An arginine in a loop of the target, a DUF6415 family natural product biosynthesis protein from Streptomyces, met its binder in two ways: through hydrogen bonds to the backbone and through a salt bridge. Beyond it lay a mostly helical surface of aromatic and polar side chains.

The target sequence: MEQETGTGSVDSLLGEAFDAGRQHVPHERFVDLDKLLREEIDRLVPMVEQLAGSSSIKYRSREWYACDNALLSADYAKSFRLPDFGPTACALQVAELARRIRELQKVLREVGGVQP

The starting design, a 94-residue minibinder: SGEITREEAEDLVDKVENGTLTLDDLARIEAYLRAKQAEGVFASDAEYEIFRFLKLVAFAFRYFPGPEGVPQANEYLQKTSPAKVAELRAILAQ

That arginine was target R60, and binder helix 3 ran from there toward target F80. Each variant below added one mutation to the running best. All structures and binding outcomes here were computed, not measured.

## Variant 1: R52K

As far as binding the target went, R52K was predicted to be beneficial. On binder helix 3, lysine lay against target L72 and kept a backbone hydrogen bond to target Y76, just as arginine had. It offered the same charge on a smaller tip, but the contacts did not explain the gain. This variant became the running best.

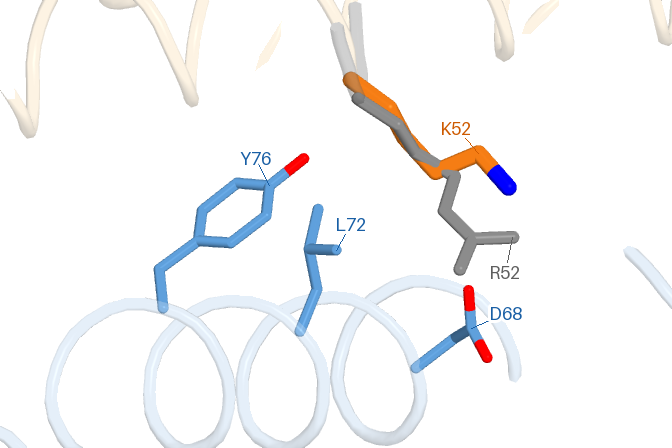
R52K, with the old side chain in gray, the new one in orange, and target D68, L72 and Y76 in blue. Each close-up shows one of several predicted models, with close polar atoms joined by dashes; a bond that most other predictions lack is treated as absent in the text.

## Variant 2: Y48R

When Y48R went into the binder, predicted affinity fell sharply. The helix 3 tyrosine had rested against target Y65 and D68, hydrogen bonding to the latter. With arginine, the binder could not be placed reliably. A possible charge pair with D68 was apparently no substitute for the ring and its hydroxyl.

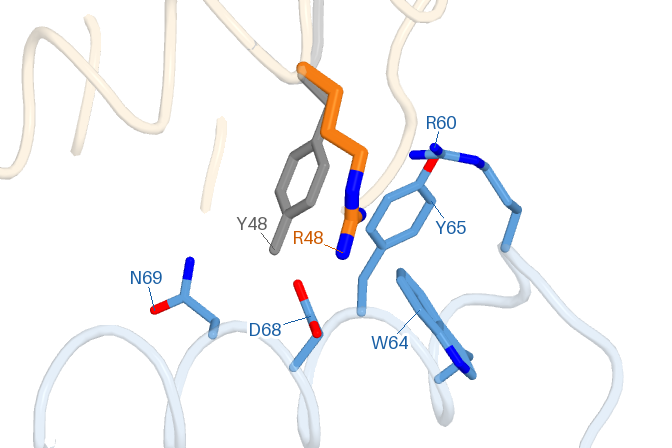
Y48R laid onto the earlier design's pose, with target R60, W64, Y65, D68 and N69.

## Variant 3: F51L

For this binder, F51L hindered modelled binding. Phenylalanine on helix 3 had pressed against target N69, which leucine only grazed. Farther along, binder Y63 traded its hydrogen bond to target Q93 for one to the backbone of target R81. The smaller side chain may have let the helix settle differently.

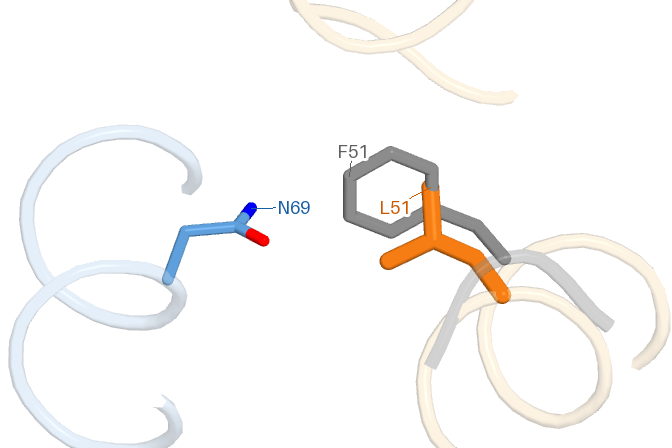
F51L beside target N69.

## Variant 4: F42D

In the predictions, F42D was highly detrimental to binding. Phenylalanine in the loop before binder helix 3 had leaned on target Y65, and the aspartate variant had no dependable bound arrangement. Replacing a broad ring with a small, charged group probably removed important packing.

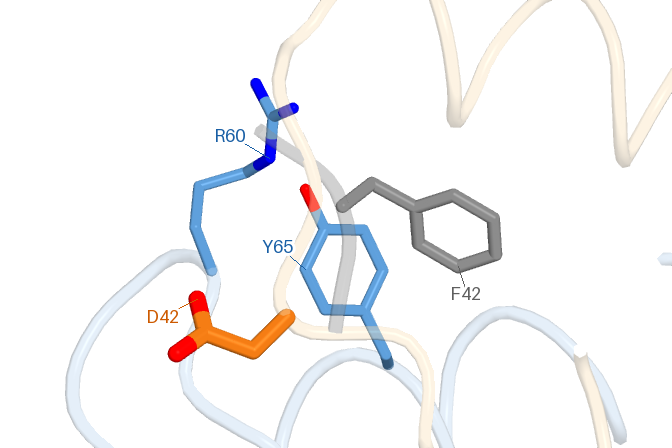
F42D with target R60 and Y65.

## Variant 5: D45F

With D45F in the binder, computed affinity fell. The helix 3 aspartate had formed a salt bridge with target R60, whereas phenylalanine hardly reached it. Binder V41 also lost contact with target Y65. A hydrogen bond gained between binder Q37 and target N69 seemingly could not offset those losses.

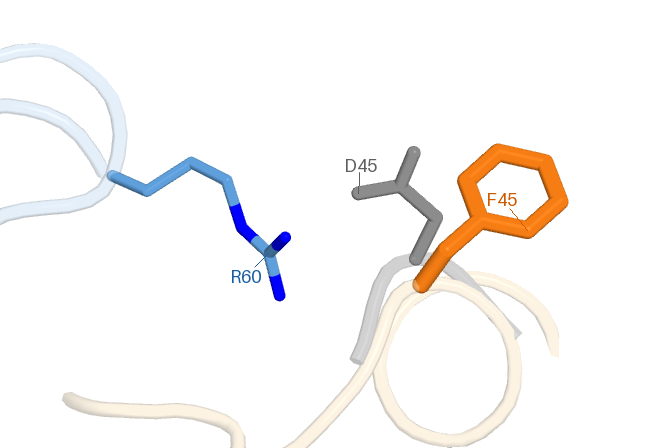
D45F next to target R60.

## Variant 6: R62K

For this binder, R62K was predicted to be binding-neutral. On helix 3, lysine preserved both the salt bridge to target E96 and the proximity to positively charged target R100, so attraction and repulsion probably changed little. The running best kept its arginine.

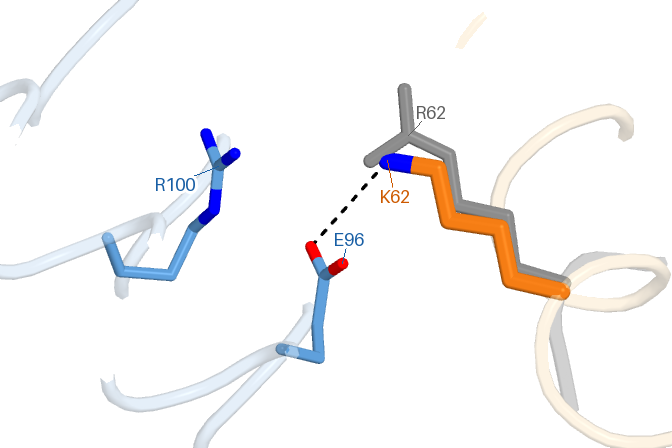
Binder R62K with target E96 and R100.

## Variant 7: F64W

As far as modelled binding went, F64W was neutral. In the loop after binder helix 3, phenylalanine had only brushed target F80, while the larger tryptophan settled against it. The added contact brought no clear benefit, and the mutation was left behind.

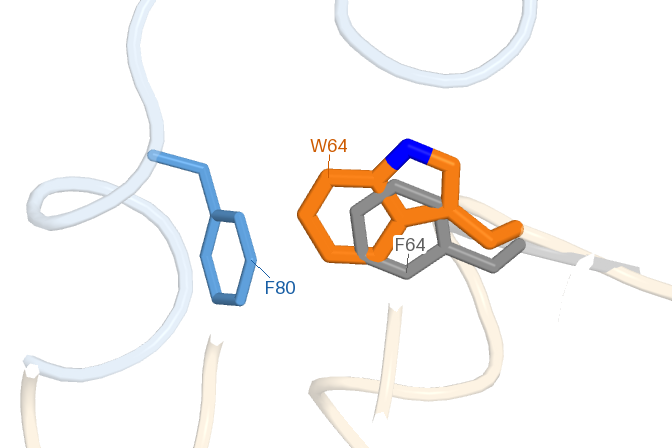
F64W beside target F80.

## Variant 8: K84N

When K84N went into the binder, predicted affinity held. This helix 4 lysine had made glancing contact with target Y76, and asparagine made no consistent contact at all. There was probably little to lose here, and the running best stayed unchanged.

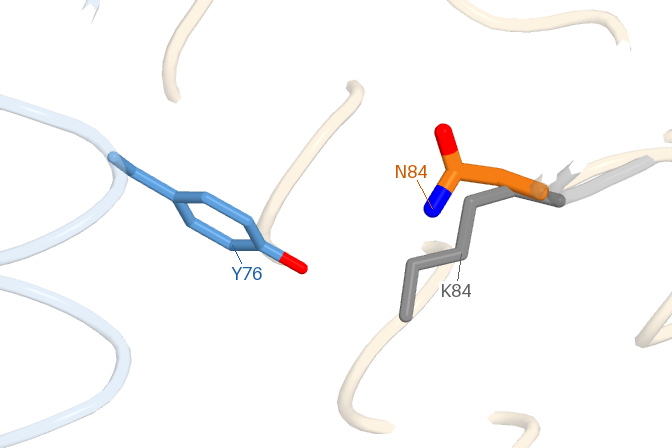
K84N with target Y76.

## Variant 9: Y63H

Y63H was binding-neutral in the model. At the end of binder helix 3, tyrosine had contacted target F80, Q93 and E96, with a hydrogen bond to Q93. Histidine retained only F80, but binder R62 no longer sat near the like charge of target R100, which may have balanced the losses. The mutation was not kept.

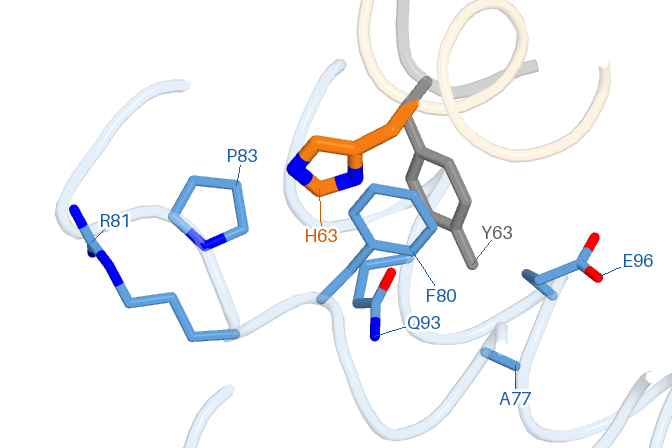
Y63H among target residues including F80, Q93 and E96.

## Variant 10: V41F

For predicted binding, V41F was neutral. Valine in the loop before binder helix 3 had nestled against target R62 and Y65. The bulkier phenylalanine merely skimmed those two and target R60, while the backbone of binder F42 gained a hydrogen bond to Y65. The loop seemed to adjust without net gain, and valine stayed.

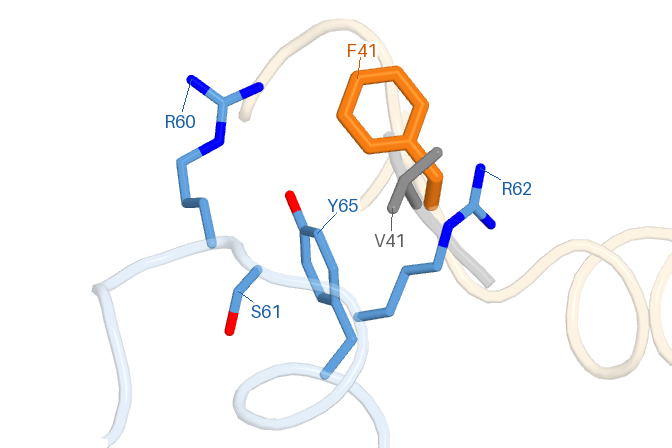
V41F with target R60, S61, R62 and Y65.

## Variant 11: R62H

With R62H in the binder, expected affinity held. Histidine gave up the salt bridge to target E96 and made only faint contact with target L92, E96 and R99. Being mostly uncharged, it probably also escaped repulsion from target R100, so the effects may have cancelled. The running best did not change.

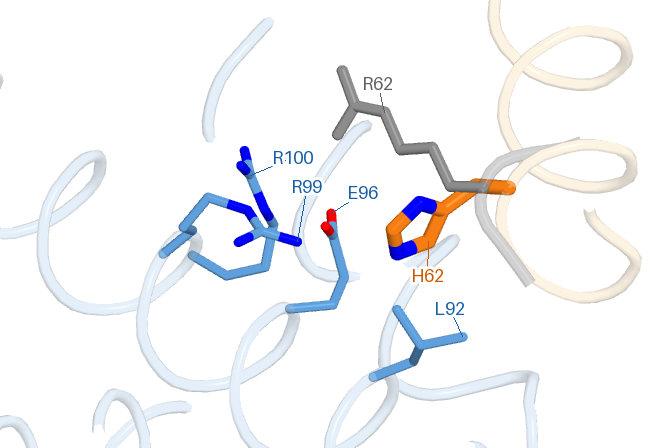
Binder R62H with target L92, E96, R99 and R100.

## Variant 12: Y63Q

For this binder, Y63Q helped predicted binding. Glutamine let go of target E96 but kept the contact with target F80 and the hydrogen bond to target Q93. Binder K55 and F59 gained packing against target L72 and F80, respectively. A slimmer polar side chain may have let the helix seat better. Y63Q joined R52K in the running best.

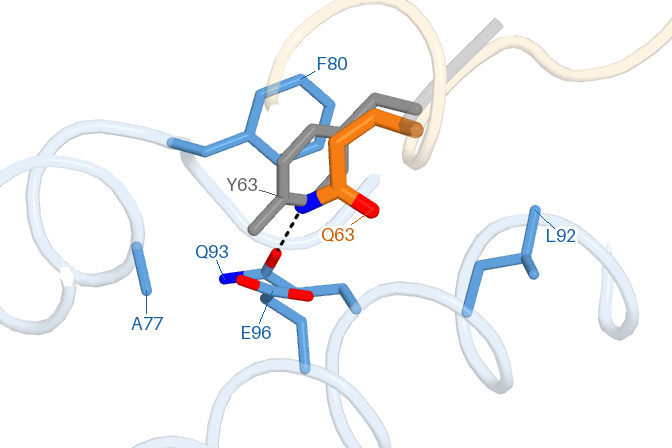
Y63Q with target A77, F80, L92, Q93 and E96.

## Variant 13: K52I

As far as computed binding went, K52I was strongly detrimental. Isoleucine still met target L72 and also reached target N69, but the backbone hydrogen bond to target Y76 disappeared. Binder K55 left L72 and came near the like charge of target R100, while binder V41 and F59 each lost some packing. A branched, nonpolar residue in place of a flexible, charged one may have shifted the whole helix.

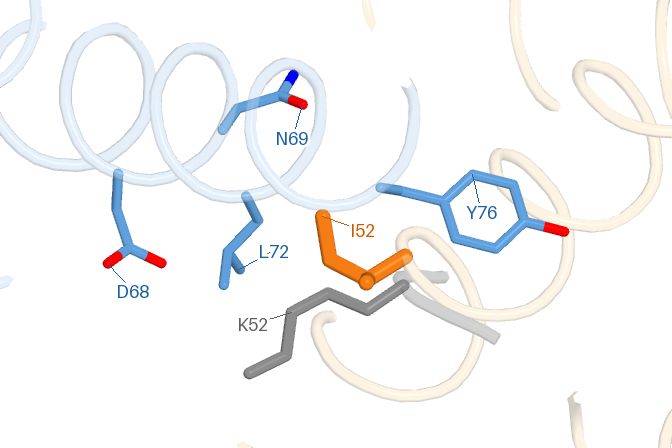
K52I with target D68, N69, L72 and Y76.

## Variant 14: Y48L

When Y48L went into the binder, predicted affinity dropped steeply, and no trustworthy complex emerged. Leucine had neither a ring to lay against target Y65 nor a hydroxyl for target D68. Together with Y48R, this suggested that neither hydrophobicity nor positive charge alone could replace tyrosine.

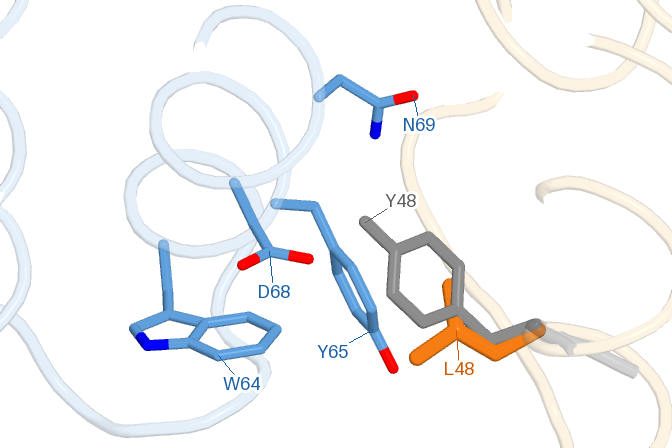
Y48L laid onto the earlier design's pose, with target W64, Y65, D68 and N69.

## Variant 15: V41M

For this binder, V41M was modelled as binding-neutral. Methionine maintained valine's contacts with target R62 and Y65 and extended to target S61. As with V41F, extra size brought no clear advantage, so the mutation was not carried forward.

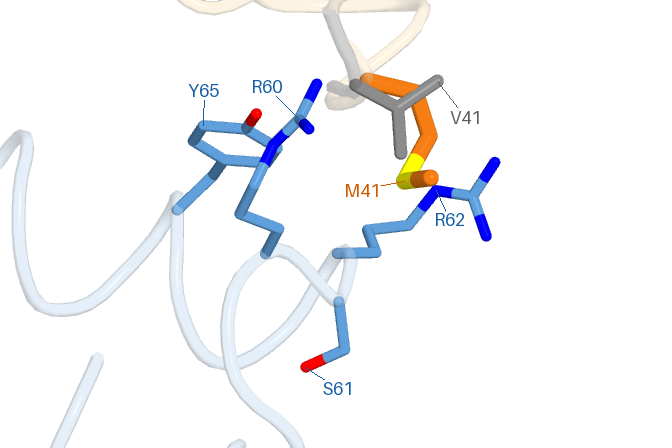
V41M with target R60, S61, R62 and Y65.

## Variant 16: Q63G

In terms of predicted binding, Q63G was detrimental. Glycine lost the hydrogen bond to target Q93 and most of the contact with target F80, and binder F59 slipped off target F80 and E96. New contacts elsewhere, including binder Y48 against target W64, did not compensate. Glycine may also have loosened the end of the helix.

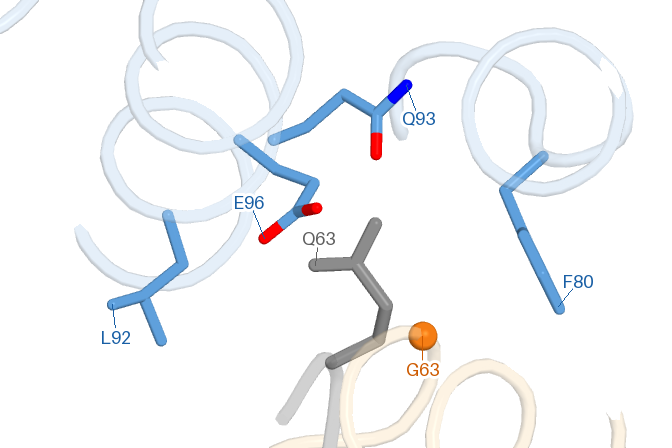
Q63G with target F80, L92, Q93 and E96.

## What the predictions favored

The best design overall was variant 12, carrying R52K and Y63Q. It had a confidently modelled interface and was predicted to bind far better than the start.

Its sequence: SGEITREEAEDLVDKVENGTLTLDDLARIEAYLRAKQAEGVFASDAEYEIFKFLKLVAFAFRQFPGPEGVPQANEYLQKTSPAKVAELRAILAQ

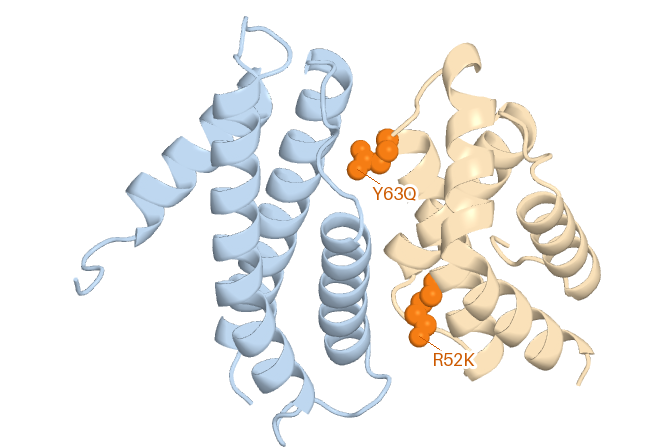
The whole final complex, with the target in pale blue, the binder in pale orange, and the side chains changed by R52K and Y63Q as orange spheres.

Above all, the predictions favored aromatic residues around target Y65: phenylalanine at binder position 42, and tyrosine at 48, where it also hydrogen bonded to target D68. Nearby, they preferred aspartate at binder 45 for target R60 and phenylalanine at binder 51 for target N69. Binder 52 did best as lysine, beside target L72 and Y76, and binder 63 as glutamine, reaching target F80 and Q93. Binder K55, L56 and F59 filled the middle of the interface but were never mutated, while binder positions 41, 62, 64 and 84 tolerated the replacements tried without improving.

The changes to avoid in the binder, by these predictions, were removing the rings at 42, 48 or 51, giving up the negative charge at 45, placing a branched hydrophobic residue at 52, and stripping the side chain from 63.